# A nanobody against a putative pre-16S rRNA nuclease: an account of the edits

The target is a putative pre-16S rRNA nuclease from a Chloroflexota bacterium.

Target sequence: MRWLAVDPGDTYIGLAVSDPTGTVVRPLATLKHDSYAASAAKILKAAEEQLAQGIIVGLPLDEEGAVGPQARKASRLAEALRAVSALTIVLHDESLSSREAHRLRRAAGKKKRPRNNTEHAQAAAVILQSYLDEHTPTPTAR

Starting nanobody, numbered sequentially along the chain: QVQLVESGGGLVQVGGSLRLSCVVSGSDISRKSIGWYRQAPGKRREMVADIFTGDLIDYAGSVKGRFTISRDNAKKTSYLQMNNVKPEDTGVYYCRLSRKGTYWGQGTQVTVSS

Every structure and every effect on binding described here was computed, not measured in an experiment.

## 1. Arginine 99 to tyrosine

The first baseline was the starting nanobody. Its Arg99 sits in CDR3, where it formed a salt bridge with the target's Asp93 and also packed against it. It hydrogen-bonded to Ser95 and to the backbone of Asp62 and Glu63 as well, all on the target. The edit replaced this long, positively charged side chain with an aromatic, uncharged one.

The edit is predicted to be strongly deleterious, so the starting design remained the baseline. The model could not place the variant reliably on the target, which leaves no new contacts to interpret. A likely reason is the loss of positive charge opposite Asp93, since tyrosine cannot form a salt bridge there.

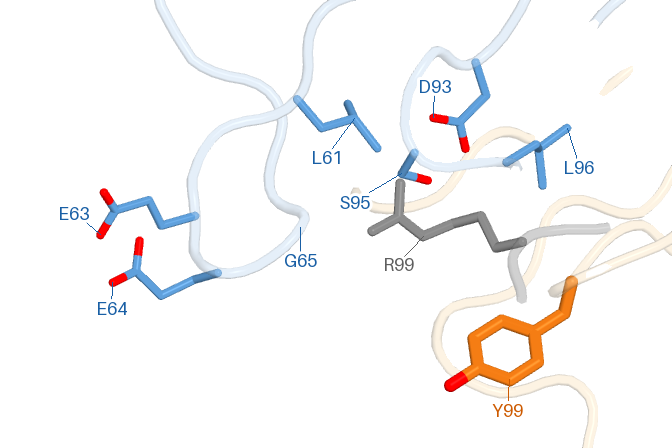
Arginine 99 to tyrosine, with the old side chain in gray, the new one in orange and target residues in blue, including Glu63, Asp93 and Ser95. Each close-up shows one of several predicted models, with close polar atoms joined by dashes; the discussion ignores those that don't recur across predictions.

## 2. Threonine 53 to serine

Thr53 lies in CDR2. In the baseline it hydrogen-bonded to the backbone of the target's Gly65, a loop residue, and packed against it. Serine keeps the hydroxyl group and drops a methyl group.

This edit is predicted to be beneficial, and the serine was carried forward into a new baseline. Ser53 kept both contacts with Gly65, while the binder's Phe52 lost its packing on the target's Leu61. Nothing in that list accounts for a gain. The smaller side chain may simply fit more comfortably against the loop, but that is a tentative reading.

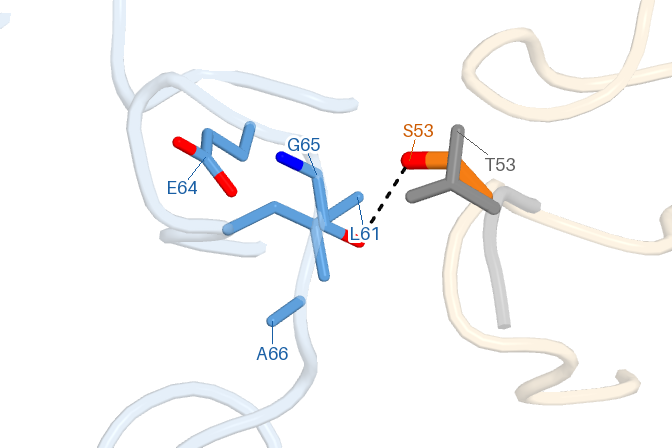
Threonine 53 to serine, shown with target residues Leu61, Glu64, Gly65 and Ala66.

## 3. Threonine 102 to lysine

Thr102, near the end of CDR3, made only slight contact with the target's Glu134, a helix residue. Lysine is longer and positively charged, so on charge alone it might be expected to suit a glutamate.

The edit is nevertheless predicted to be strongly deleterious, and the baseline still carried Thr102. Lys102 settled into no lasting contact with the target, and the whole binder shifted in the model. Ser33 of the binder gained a hydrogen bond to the target's Asp93, but Arg99 lost both its packing on Asp93 and its salt bridge with it. The loss of that charge pairing probably outweighed the new hydrogen bond.

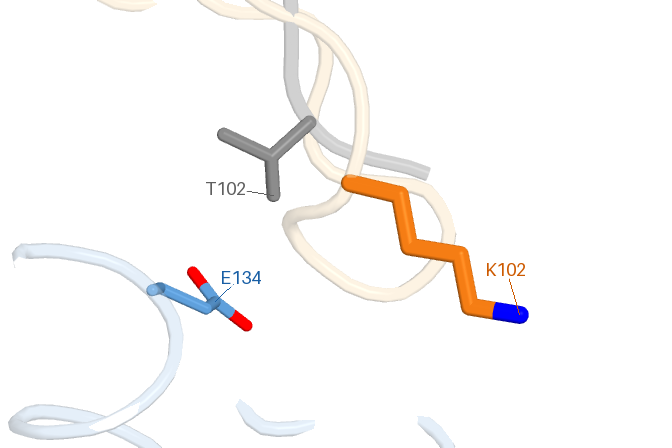
Threonine 102 to lysine, shown with the target's Glu134.

## 4. Serine 33 to asparagine

In the baseline, Ser33 in CDR1 had no lasting contact with the target. Asparagine is also polar and uncharged, but its side chain is longer and ends in an amide.

The edit is predicted to be beneficial, and Asn33 joined Ser53 in the new baseline. Asn33 hydrogen-bonded to the target's Asp93 and packed against it. Arg99 no longer packed on Asp93, though its salt bridge with that residue remained. The likely advantage is a second polar partner for Asp93, gained without giving up the charge pairing.

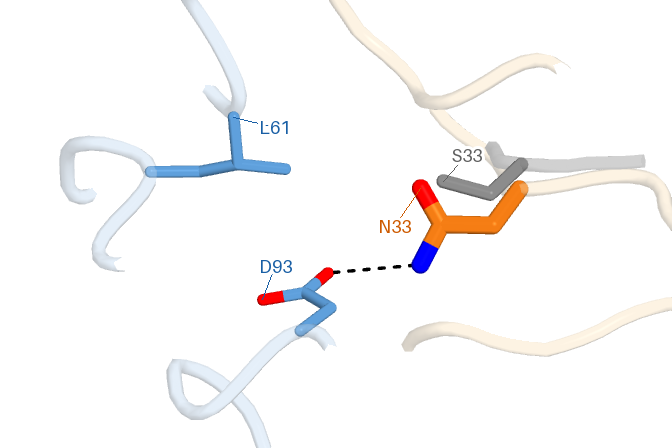
Serine 33 to asparagine, shown with target residues Leu61 and Asp93.

## 5. Serine 53 to arginine

This edit returned to CDR2, where Ser53 hydrogen-bonded to the backbone of the target's Gly65 and packed on it. Arginine is far larger and brings a positive charge close to a loop that contains Glu63 and Glu64.

It is predicted to be deleterious, so Ser53 stayed. Arg53 hydrogen-bonded to the backbone of the target's Glu64 and still packed on Gly65. Nearby, the binder's Leu56 gained packing on Leu59 of the target, while Phe52 lost its packing on Asp93. These exchanges look nearly even and do not fully explain the result; the bulk of arginine at a spot that held a small residue is one possible cause.

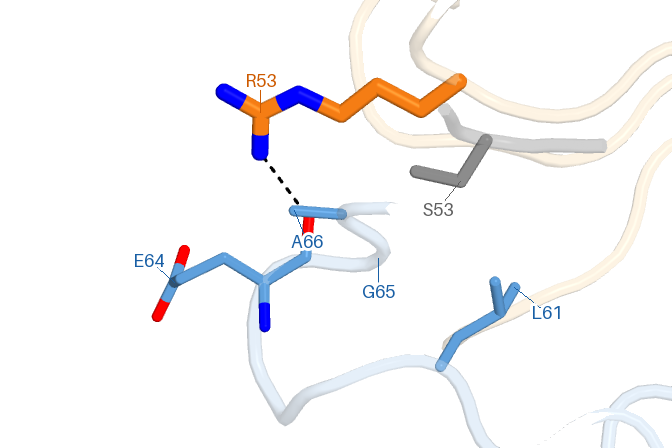
Serine 53 to arginine, shown with target residues Leu61, Glu64, Gly65 and Ala66.

## 6. Lysine 100 to tyrosine

Lys100 is next to Arg99 in CDR3, but it only grazed the target's Leu96. The edit exchanged its charged, flexible side chain for an aromatic one with a hydroxyl group.

The edit is predicted to be neutral, and the baseline kept Lys100. Tyr100 gained a hydrogen bond to the backbone of the target's Glu63. That contact brought no predicted improvement, perhaps because the loss of lysine's positive charge near an acidic loop offset it.

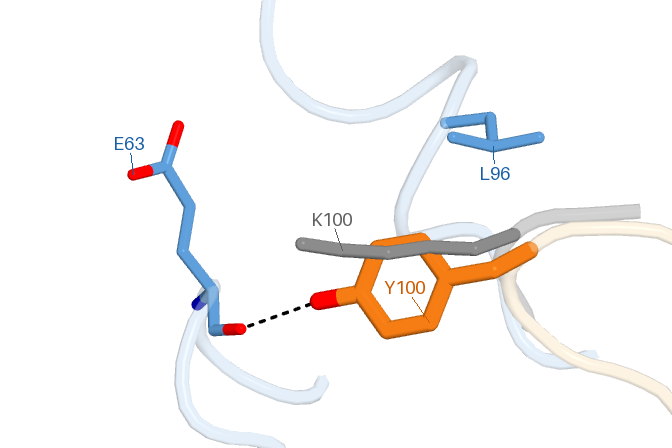
Lysine 100 to tyrosine, shown with target residues Glu63 and Leu96.

## 7. Arginine 99 to leucine

At this stage Arg99 held its salt bridge with the target's Asp93, its hydrogen bond to Ser95 and its hydrogen bonds to the backbone of Asp62 and Glu63. Leucine is shorter and purely hydrophobic.

The edit is predicted to be strongly deleterious, and the baseline was unchanged. As with tyrosine, the model gave no trustworthy placement for the variant, so its contacts cannot be read. Leucine can supply neither the charge nor the hydrogen bonds that arginine offered to this polar part of the target, which is the probable reason.

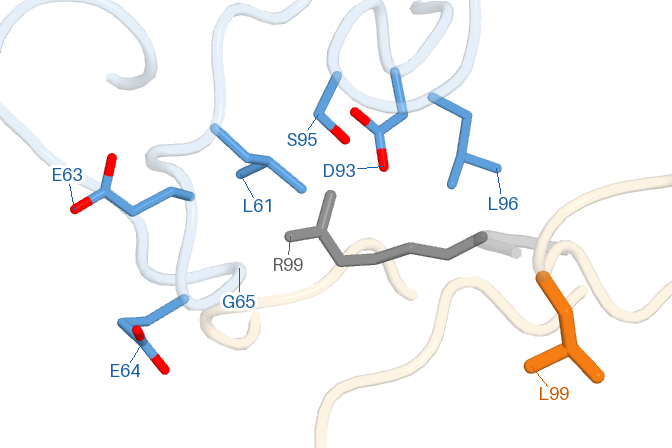
Arginine 99 to leucine, with the variant laid onto the earlier design's pose, near target residues including Glu63, Asp93 and Ser95.

## 8. Leucine 56 to phenylalanine

Leu56, in CDR2, packed on the target's Val67. Phenylalanine is also hydrophobic, but it is larger and has a flat aromatic ring.

The edit is predicted to be strongly deleterious, so Leu56 was retained. On paper the new residue did more: Phe56 packed on the target's Leu59, Val67, Ser75 and Leu91, and the binder's Phe52 regained packing on Leu61. The contacts therefore do not explain the result. The ring may be too bulky for the space leucine filled, though the model does not show this directly.

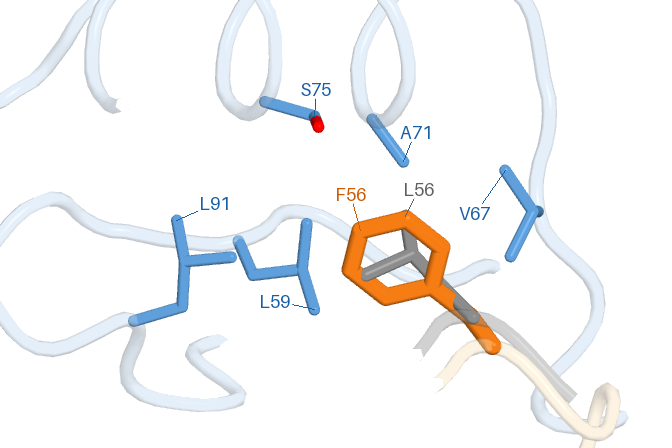
Leucine 56 to phenylalanine, shown with target residues Leu59, Val67, Ala71, Ser75 and Leu91.

## 9. Arginine 99 to glycine

Here the Arg99 side chain, with its salt bridge to the target's Asp93 and its hydrogen bonds to Ser95 and the backbone of Asp62 and Glu63, was removed altogether.

The edit is predicted to be strongly deleterious, and Arg99 stayed in the baseline. Gly99 kept only a hydrogen bond from its own backbone to Ser95, and the binder moved on the target. In the new position Asn33 hydrogen-bonded to the backbone of Gly65, Phe52 packed on Val67 and Ser53 packed on Ala66. In exchange, the framework lost Tyr37's hydrogen bond to His135, Arg44's packing on Met1 and Met47's packing on Val90. Without the arginine side chain, the original placement was probably no longer well held.

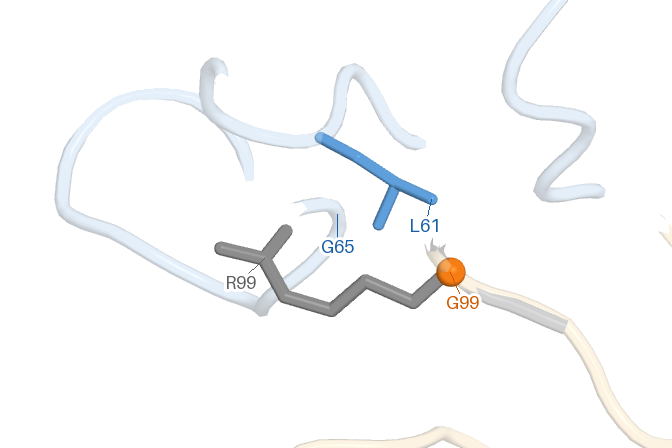
Arginine 99 to glycine, with the old binder laid onto the new pose, near target residues Leu61 and Gly65.

## 10. Serine 98 to glutamine

Ser98 in CDR3 came only marginally close to the target's Glu134. Glutamine is longer and carries an amide that could reach further.

The edit is predicted to be strongly deleterious, leaving the baseline as it was. Gln98 did hydrogen-bond to Glu134, and Leu56 gained packing on the target's Leu59 and Ser75. Elsewhere, Tyr37 lost its hydrogen bond to His135, Phe52 its packing on Asp93, and Arg99 its hydrogen bond to the backbone of Asp62. The larger side chain may have gained its own contact at the expense of established ones.

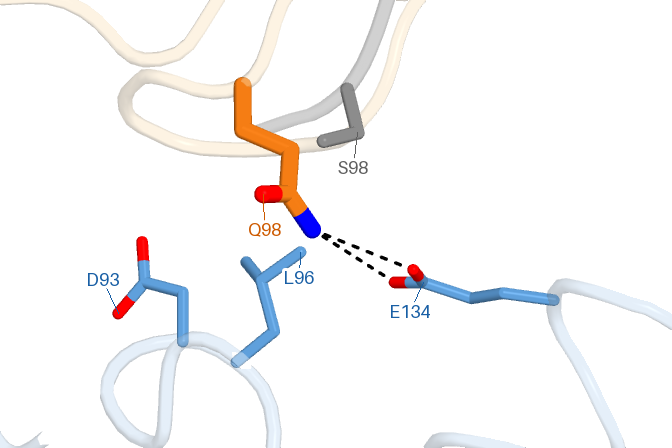
Serine 98 to glutamine, shown with target residues Asp93, Leu96 and Glu134.

## 11. Glycine 101 to valine

Gly101, also in CDR3, had no side chain to offer and merely brushed the target's Leu96. Valine adds a compact, branched hydrophobic group.

The edit is predicted to be strongly deleterious, and the baseline kept its glycine. Val101 made no lasting contact with the target, and the neighboring Thr102 lost its packing on Glu134. Those small changes hardly account for so large an effect; added bulk within the loop is a plausible but unproven cause.

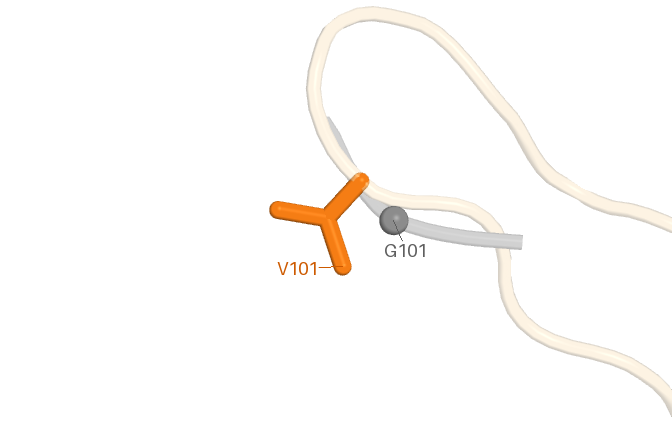
Glycine 101 to valine, with no target residue close enough to be drawn.

## 12. Leucine 56 to histidine

The baseline's Leu56 still packed on the target's Val67. Histidine puts a polar ring in its place.

The edit is predicted to be strongly deleterious, so leucine remained. His56 hydrogen-bonded to the target's Ser75 but no longer packed on Val67. A polar group is probably a poor exchange for a hydrophobic one beside valine.

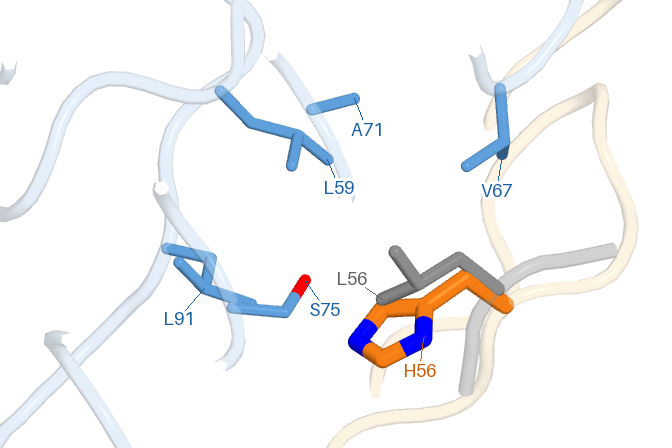
Leucine 56 to histidine, shown with target residues Leu59, Val67, Ala71, Ser75 and Leu91.

## 13. Serine 53 to tyrosine

Ser53 was still hydrogen-bonding to the backbone of the target's Gly65 and packing on it. Tyrosine retains a hydroxyl group but adds a large aromatic ring.

The edit is predicted to be deleterious, and the baseline did not change. Tyr53 packed on the target's Gly65 and Ala66 and formed a backbone-to-backbone hydrogen bond with Val67, while Leu56 gained packing on Leu59 and Ser75. Arg99, however, lost its salt bridge with Asp93 and its hydrogen bonds to the backbone of Asp62 and Glu63. Losing those polar contacts probably cost more than the added packing returned.

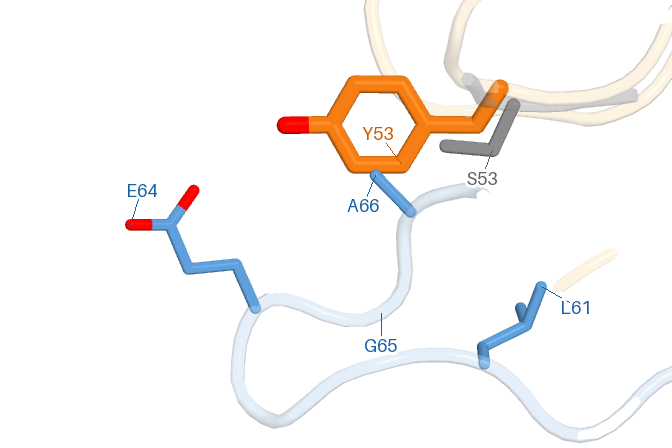
Serine 53 to tyrosine, shown with target residues Leu61, Glu64, Gly65 and Ala66.

## 14. Leucine 56 to tyrosine

Once more the residue replaced was Leu56, with its packing on the target's Val67. Tyrosine combines a large ring with a polar hydroxyl group.

The edit is predicted to be strongly deleterious, and Leu56 stayed. Tyr56 packed on the target's Ser75 and Leu91 rather than on Val67, and Thr102 lost its packing on Glu134. The site may not easily accommodate a side chain of this size.

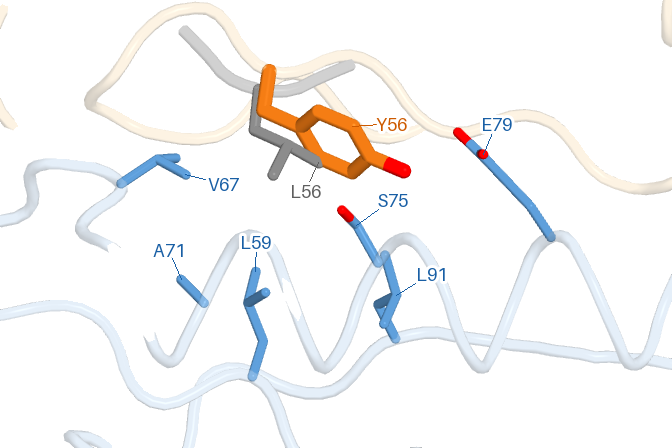
Leucine 56 to tyrosine, shown with target residues including Val67, Ser75, Glu79 and Leu91.

## 15. Aspartate 58 to phenylalanine

Asp58, in CDR2, formed a salt bridge with the target's Arg82, a helix residue, and packed on Leu91 in a neighboring strand. The edit gave up that charge pairing for a large hydrophobic ring.

It is predicted to be beneficial, and Phe58 entered the baseline alongside Ser53 and Asn33. Phe58 packed on the target's Ala78, Glu79, Arg82, Ile89 and Leu91. Leu56 gained packing on Ser75, and the backbone of Tyr59 hydrogen-bonded to Arg82. There were costs: the binder's Lys64 now lay close to the like-charged Arg82, and Thr102 lost its packing on Glu134. Broad hydrophobic packing probably more than repaid the lost salt bridge.

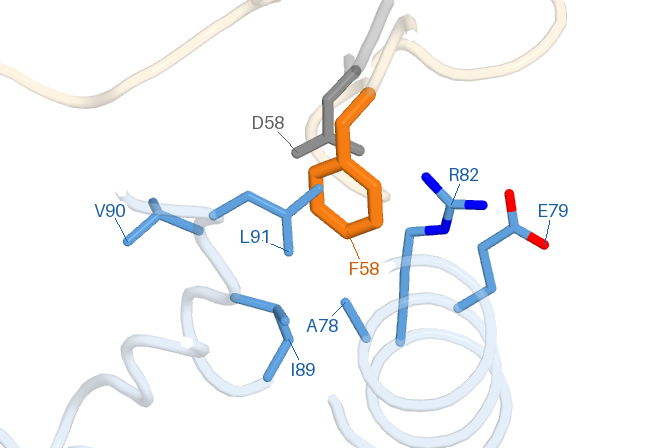
Aspartate 58 to phenylalanine, shown with target residues Ala78, Glu79, Arg82, Ile89, Val90 and Leu91.

## 16. Arginine 99 to methionine

In the new baseline, Arg99 kept its salt bridge with the target's Asp93 and its hydrogen bonds to Ser95 and the backbone of Asp62 and Glu63. Methionine is long and flexible too, but uncharged.

The edit is predicted to be strongly deleterious, and the baseline stood. Met99 did little more than skim the target's Leu96. Phe58 gained packing on Val90, while Leu56 lost its packing on Ser75. Length without charge was apparently not enough at this position.

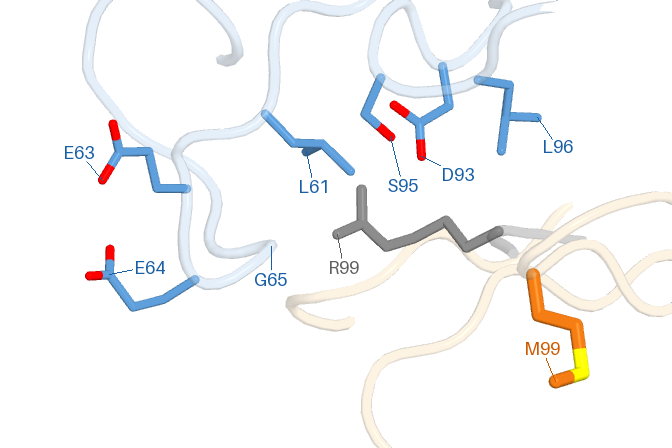
Arginine 99 to methionine, shown with target residues including Glu63, Asp93, Ser95 and Leu96.

## The final design

The overall best was the baseline left after the last trial: the starting nanobody with serine at 53, asparagine at 33 and phenylalanine at 58. Its predicted binding is far better than that of the starting design, and its interface is modelled with confidence.

Final nanobody sequence: QVQLVESGGGLVQVGGSLRLSCVVSGSDISRKNIGWYRQAPGKRREMVADIFSGDLIFYAGSVKGRFTISRDNAKKTSYLQMNNVKPEDTGVYYCRLSRKGTYWGQGTQVTVSS

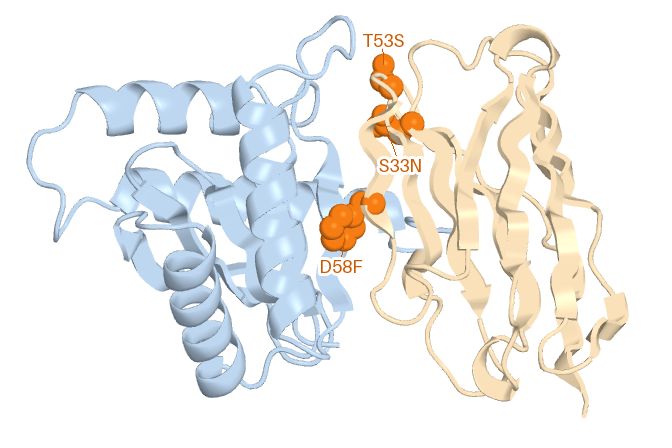
The whole final complex, with the target in pale blue, the binder in pale orange and the side chains that differ from the start as orange spheres.

## What this target wants from a binder

The predictions most clearly favor arginine at binder position 99, facing the target's Asp93, Ser95 and the backbone of Asp62 and Glu63. Tyrosine, leucine, glycine and methionine were all strongly unfavorable there, so neither an aromatic ring nor mere length replaces a positive charge with hydrogen-bonding capacity. Asparagine at 33 adds a second polar partner for Asp93.

In CDR2, the predictions favor three different kinds of side chain. Position 53, against Gly65, wants a small one: serine did better than threonine, and arginine and tyrosine did worse than serine. Position 56, near Val67, wants leucine, since phenylalanine, tyrosine and histidine all failed badly in the predictions, even when they gained contacts. Position 58 favors phenylalanine over aspartate, packed across Ala78, Ile89, Leu91 and the neighboring helix residues.

In CDR3, the predictions advise against glutamine at 98, valine at 101 and lysine at 102, though each rests on a single trial. Position 100 tolerated tyrosine without gain. The final model also pairs the binder's Arg31 with Glu64 and Arg96 with Glu134, and sets Phe52 against Leu59 and Leu91. Those residues were never varied, so keeping them is sensible, but their importance is untested.

The broader lesson is to avoid judging an edit by its own new contacts. Several edits gained contacts and were still predicted to be worse, sometimes as Arg99 lost its hold elsewhere.